A nanobody against a Saprospirales heme-binding protein

Our target was a heme-binding protein from Saprospirales, or possibly one domain of it. The site lay on a surface made of helices, a stretch of strand and several loops, including the tail of the chain. The binder was a nanobody of 119 residues, and I'll number both chains sequentially, without an antibody numbering scheme.

Here is the target: MKNILFLFLLILICINAGKAQETQPTFDLTLQGANQIMAAAVQYATSHHAPGAAITIVDDAGTMVLMQRMDGTFLISSEISYHKAQSAALFRFPTSKLEDNINNGRFALLSTGETSLKGGIPIVYHNNVIGAIGVSGAATADQDVEIATAGLTAAFLNEQ

And here is the starting nanobody: QVQLVESGGGLVQPGGSLRLSCAASGSISNFLVIGWYRQAPGEQRESVASMTSGGSTNYADSVKGRFTISRDNAKNTVALQMNSLKPEDTAVYYCHARRESNWRLREYWGQGTQVTVSS

This is the structural model for those sequences.
């Protein structure tokens, strides 16, 4: 009797897992959503006295939606923030994970050609990556992450 | 894998206070963002307060100065202190978090706790 119940449970799991769909609806990050995230990130950087910040928001394909560089920010930071955002969007996880893996000896990640520096974080809505934020030029790589994460406190003030 | 359980809701008179608590089944120091949403009947769910692992906070304009989000890493909880409550604060309050799990960034929702502000 226990073996029969176990087989029924396995069958139910397999049946539910076996359904495939040819398409699925997605969510697109709007400029309004990007502006809200940007404003929160800039406000955090300002209120925490970051020496600078370049902040880039991309869509889920890694294409630029919005970028702001605060005055006094180290000039390469605009490009680096964009590349951090792209990597987070395309890998669908924070670039801190890429950096940590490289620091722990997985040097093969360098061969992907993607930026593996901390400061890129996916923007998630209903468990879908719909974009990413990248930050560079703060006092430390950890502050880059803090600024990026603070921006995410303003993603999605209204849930549809 | 992660479960969020809200508590502390109830009925309170206008001008009163409540403290909501969200207990997490995993460490809250590993969450990127954790916080509170609310939904009144017939309305969209709206963000109320949120906090990053680094302590940055964001509040809805309608609750600034009245609500305070805090966390206790030792108890693995996030709290929302709600003061000077108004009838328009009546809603179901949901704990919400974003966390990395299995190399993916995921959202988690609690089941909600009712807050009613009424004479």

All the structures and effects I'll describe came from computation, and none from experiment. A script chose the substitutions, making each mutant from the current lead. At the outset that was the starting nanobody, which had no reliable modelled position on the target.

Predicted affinity after S56R/N58L/L105Y/E107I stood below that of the current lead. Two of these substitutions sat in CDR2 and two in CDR3, and together they made the loops more hydrophobic and more positive. Neither version docked convincingly, so there were no contacts to explain the drop.

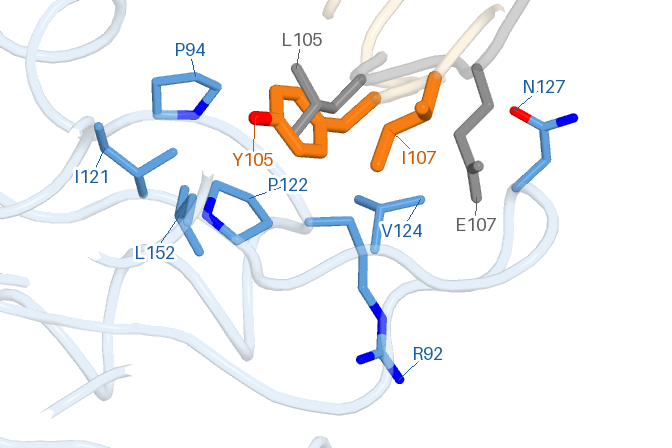
L105Y and E107I near target residues including P122, V124 and N127, with old side chains in gray, new ones in orange and the target's residues in blue. Here and below, any dashes link polar atoms that lie close in one sampled model; only those that persist from model to model count as bonds in the text.

Within CDR2, the S50T change decreased the binder's computed affinity for the target. Threonine kept the hydroxyl and added a methyl group. The placement remained uncertain, and I couldn't tie the loss to any interaction.

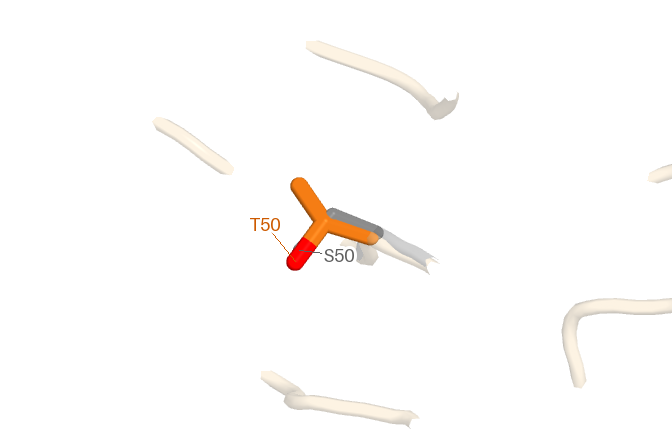
S50T, with the old binder laid onto the new pose and no target residue near enough to be drawn.

I'd call L32V a loser for predicted binding. It shortened a hydrophobic side chain in CDR1, but without a trustworthy complex I couldn't say what the extra length had offered.

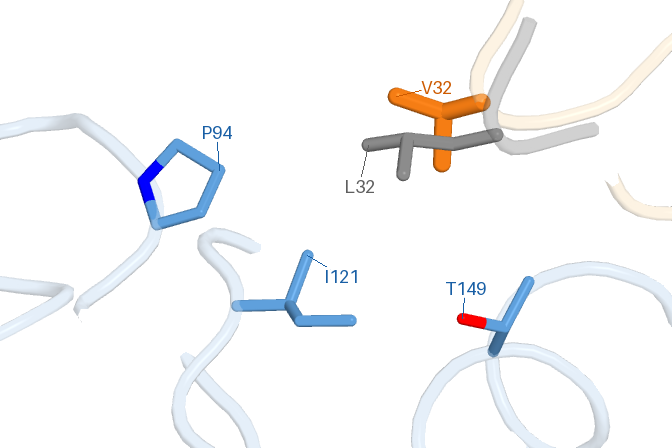
L32V beside the target's P94, I121 and T149.

Applied to this binder, S50R was predicted to be detrimental. A long, positive side chain at this CDR2 position, like the threonine before it, left the nanobody without a settled binding mode.

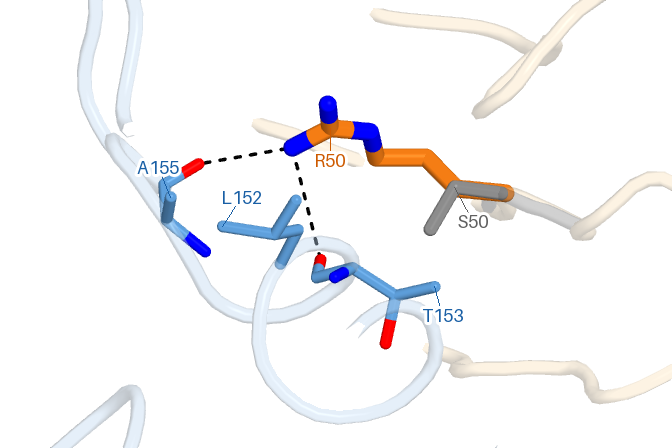
S50R beside the target's L152, T153 and A155.

The computed outcome of N58L on its own was a loss of binding. It exchanged a polar amide in CDR2 for a hydrocarbon of similar size, and again there was no dependable interface to interpret. The starting sequence was still the current lead.

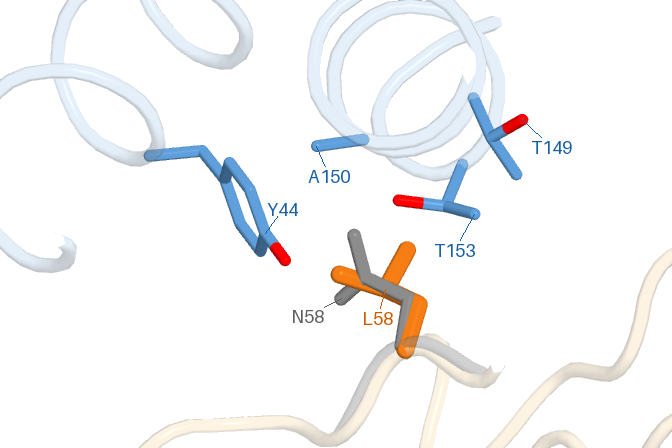
N58L near the target's Y44, T149, A150 and T153, with the old binder laid onto the new pose.

Once R98Y was introduced, the modelled interaction strengthened greatly, and the nanobody took up a well-defined position. The new CDR3 tyrosine lay against the target's V124, on a strand, and L152, on a helix, and hydrogen-bonded to the backbone of V124. My inference was that this hydrophobic patch suited an aromatic ring with a polar tip far better than a flexible, charged arginine. Since this was a single substitution, it earned the credit, and the mutant became the current lead.

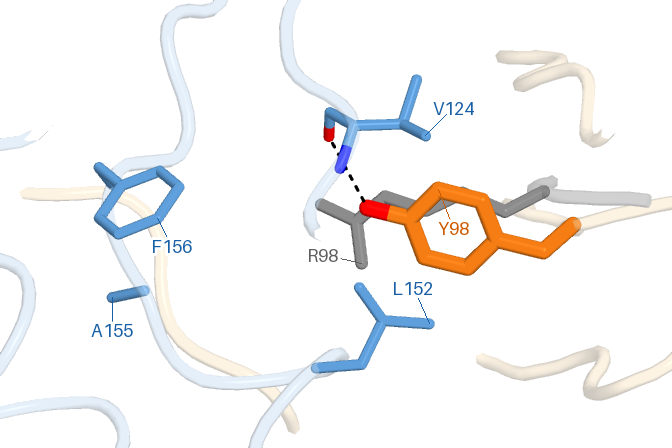
R98Y among the target's V124, L152, A155 and F156.

Predicted affinity after N30K/S56A stood above that of the current lead. Position 30, in CDR1, made no persistent contact as either residue. In CDR2, S56 had hydrogen-bonded to the target's E146, whereas alanine rested against the ring of the target's Y44. A small nonpolar contact may have been worth more than that hydrogen bond, though the two substitutions were not separated. Both were carried forward, even though the binder's V33 lost its packing against the target's T153 and the binder's E107 came close to the like-charged target residue E159.

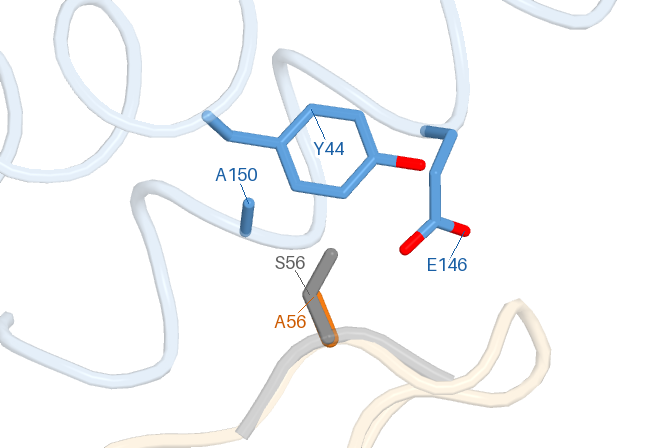
S56A with the target's Y44, E146 and A150, the old binder laid onto the new pose.

Within the binder, the T52H/E107H change sharply decreased computed affinity. T52, in CDR2, had hydrogen-bonded to the target's E146 and leaned on T149, while histidine merely lay against E146. E107, in CDR3, had been hydrogen-bonded to the target's loop backbone at H126 and N127. Histidine there removed the charge repulsion with E159 and touched that residue, but gave up the loop bonds. The whole nanobody shifted, and despite some new contacts, framework residues Y37 and R45 lost their hydrogen bonds to the target's tail at F156 and E159. I suspected that the lost anchoring outweighed the electrostatic relief.

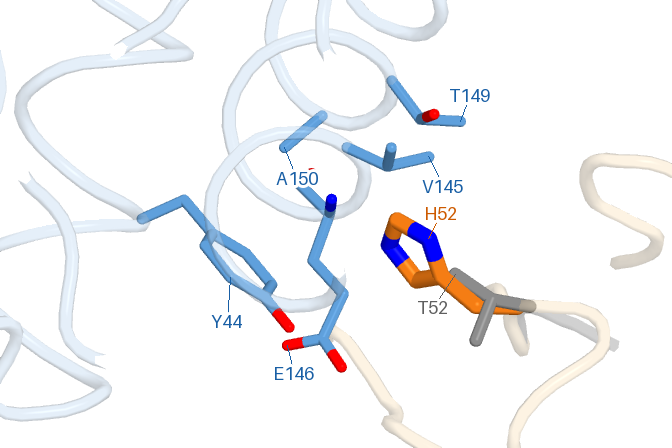
T52H near the target's Y44, E146 and T149, with the old binder laid onto the new pose.

I'd call V33I/S50D/Y98R/E100D a heavy loser in the predictions, and the defined binding mode disappeared. The binder's V33 and S50 had only grazed the target helix around T153, E100 had rested on the target's P94, and Y98 had held V124. Restoring arginine at 98 was the obvious suspect, given what that position had done alone, although the other substitutions could have contributed.

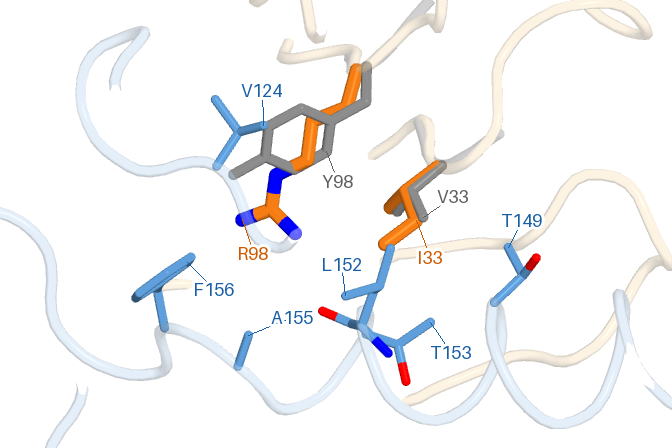
Y98R and V33I near the target's V124, L152 and T153, with the mutant laid onto the earlier design's pose.

Applied to the current lead, T52S/N58L/N102G was predicted to be beneficial. Serine at 52 kept the contact with the target's T149 but lost the hydrogen bond to E146. Leucine at 58 traded a hydrogen bond to T153 for packing across T153 and A154. In CDR3, where N102 had made no lasting contact, glycine formed a backbone hydrogen bond to the target's K97. The binder's V33 also settled against L152 and T153, and its S50 bonded to the backbone of T153, suggesting a closer fit along that helix. All three substitutions were kept. Notice that N58L had scored poorly in the undocked nanobody, so either its value depended on context or its companions supplied the gain.

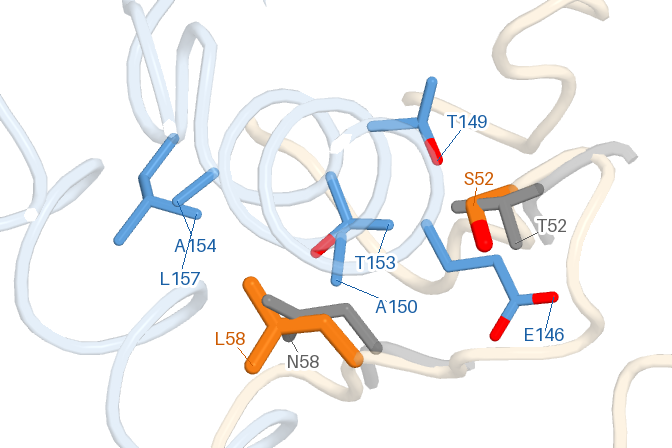
N58L and T52S beside target residues including E146, T149, T153 and A154.

The computed outcome of S52T/G54K was a large loss of binding. Threonine touched the target's T149 just as serine had. G54 had only brushed the target's Y44, and lysine now lay against E146, without a salt bridge. Meanwhile the binder's L32, V33 and S50 lost contacts with T149, L152 and T153, respectively. Extra bulk in CDR2 may have eased the nanobody off the helix, though I couldn't apportion the blame.

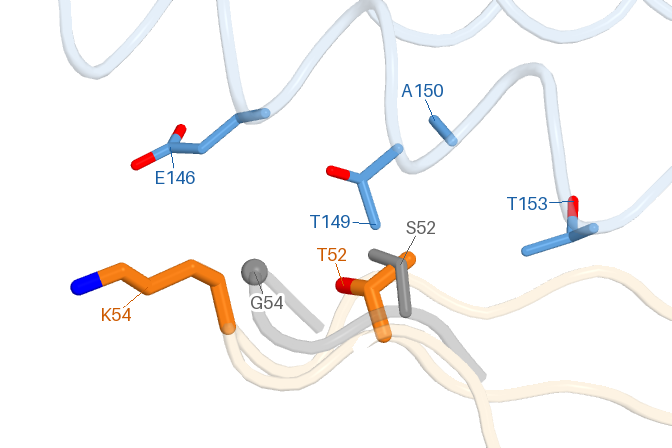
S52T and G54K near the target's E146, T149, A150 and T153.

Once E100S/G102S was introduced, the modelled interaction weakened greatly. Serine at 102 preserved the backbone bond to the target's K97, so that bond did not require glycine. Serine at 100 scarcely reached the target's P94, where glutamate had packed, and the binder's Y98 lost a hydrogen bond to the backbone of the target's A155. Perhaps the longer side chain had helped to hold CDR3 in place.

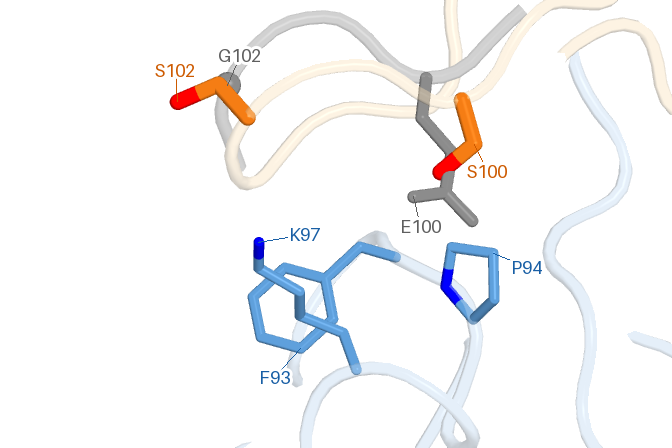
E100S and G102S beside the target's F93, P94 and K97.

Predicted affinity after L32D/A56Y stood far below that of the current lead. L32 had nestled against the target's I121 and T149, whereas aspartate made only glancing contact with T149. Tyrosine at 56 kept alanine's contacts with Y44 and A150, reached T153 and hydrogen-bonded to the target's Q43. Elsewhere, the binder's R45 lost its salt bridge to E159, and its S50 stopped packing on T153. A charge beside a hydrophobic patch seemed the likelier cost, but the large ring could also have disturbed the fit.

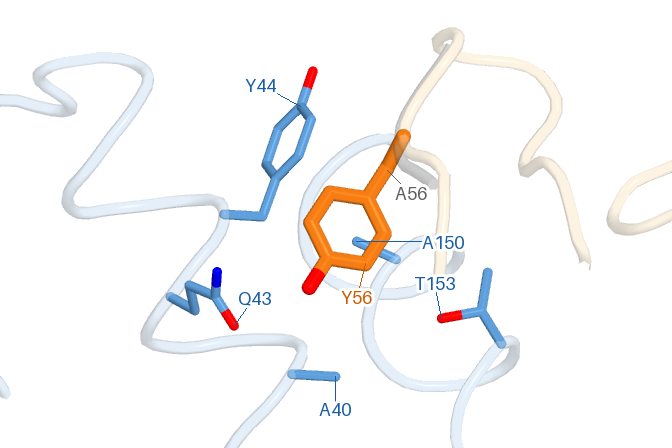
A56Y among the target's A40, Q43, Y44, A150 and T153.

Within CDR3, the E100G/R104L change greatly decreased computed affinity. Glycine lost the contact with the target's P94, and leucine lost arginine's faint touch on the target's R92 and F93. The bond from the binder's Y98 to A155 vanished again. Seeing that with both serine and glycine at 100 strengthened my suspicion that glutamate supported the loop, although neither was tested alone.

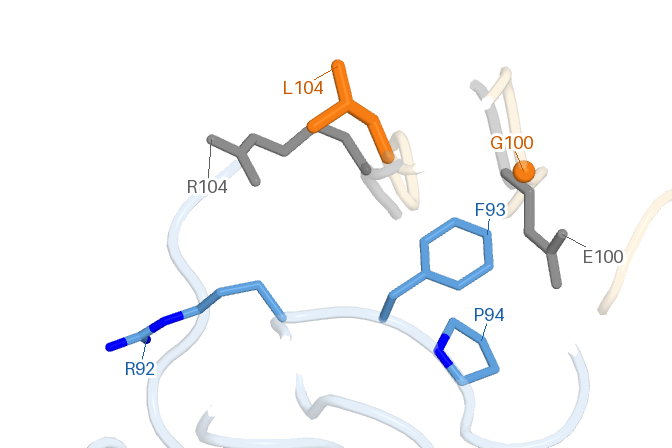
E100G and R104L near the target's R92, F93 and P94.

I'd call L32I/S52L/W103L/L105M a loser for predicted binding. W103 had spread across the target's F93, K97 and N101, and leucine kept only a light touch on F93. Methionine at 105 retained P122 but exchanged V124 for P94, and isoleucine at 32 retained I121 but lost T149. Leucine at 52 did reach further, to Y44 and E146. The nanobody shifted, gaining some contacts while its V33 left L152 and T153 and its Y37 lost the bond to F156. Hydrophobicity alone apparently did not replace the original shapes.

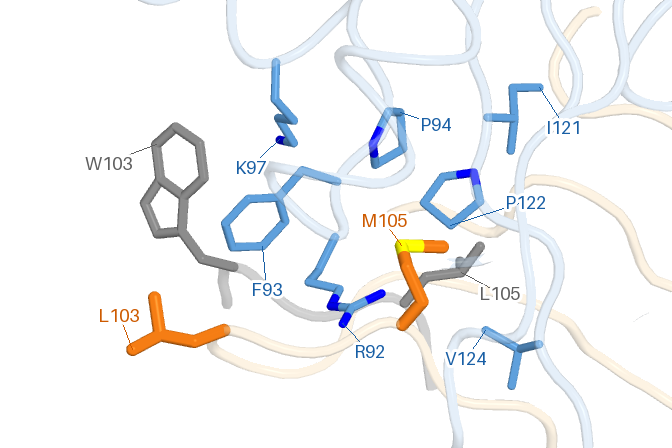
L105M and W103L near target residues including F93, P94, K97, P122 and V124.

Applied to the current lead, I34M/G55D/R99A/S101D was predicted to be beneficial. These positions, spread over all three CDRs, made no sustained contact with the target before or after. The gains appeared at their neighbors: the binder's G54 formed a backbone hydrogen bond to Y44, Y98 packed against A155, and E100 made a salt bridge with K97. The substitutions may have adjusted the loops' shape or charge, but the contacts did not reveal which mattered. All four were kept.

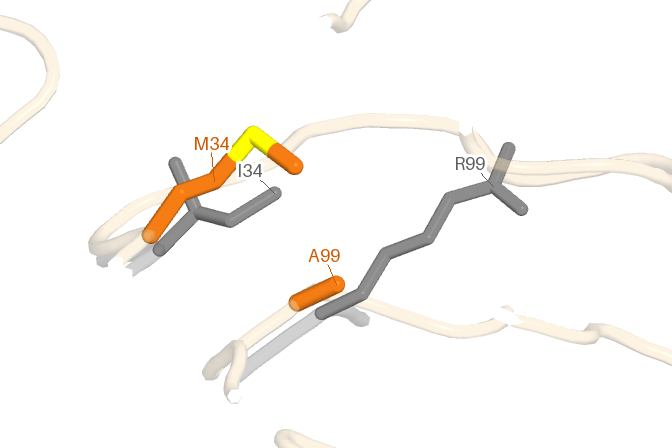
I34M and R99A, with no target residue near enough to be drawn.

That mutant was the best overall, with a confidently modelled interface and far better predicted binding than the start. It carried N30K/I34M/T52S/G55D/S56A/N58L/R98Y/R99A/S101D/N102G.

Here is its sequence: QVQLVESGGGLVQPGGSLRLSCAASGSISKFLVMGWYRQAPGEQRESVASMSSGDATLYADSVKGRFTISRDNAKNTVALQMNSLKPEDTAVYYCHAYAEDGWRLREYWGQGTQVTVSS

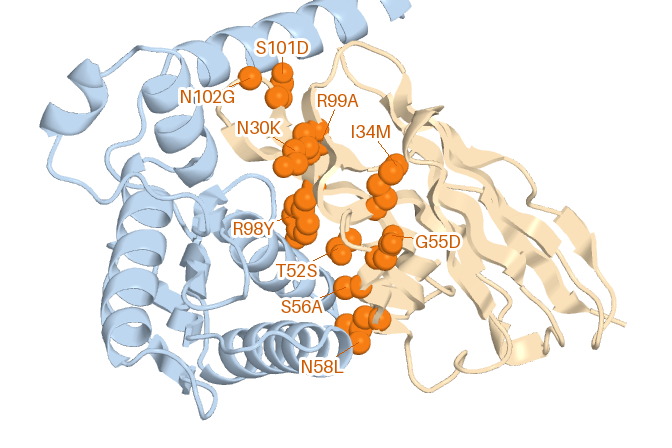
The whole final complex, with the target in pale blue, the binder in pale orange and side chains that differ from the start as orange spheres.

So what did this target want? Most clearly, the predictions favored tyrosine at binder position 98, packing against the target's V124 and A155 and bonding to their backbones. The rest of the support came mainly from combined substitutions, so I'd hold it more loosely. In CDR3, the models favored glutamate at 100 beside P94 and K97, glycine at 102, a broad tryptophan at 103 over F93, K97 and N101, leucine at 105 on P122 and V124, and glutamate at 107 bonding to the H126 and N127 backbone.

Along the target helix from T149 to A154, and at neighboring Y44, they favored hydrophobic L32, V33 and L58 on the binder, together with small residues at 50, 52, 54 and 56. The framework took part too, with Y37, R45, S47 and W109 holding the target's tail from F156 to E159, though those positions were never varied. The mutants that the predictions disfavored suggested what to avoid: arginine at 98, a charge at 32, a shortened side chain at 100 or 103, histidine at 107, and added bulk at the small CDR2 positions.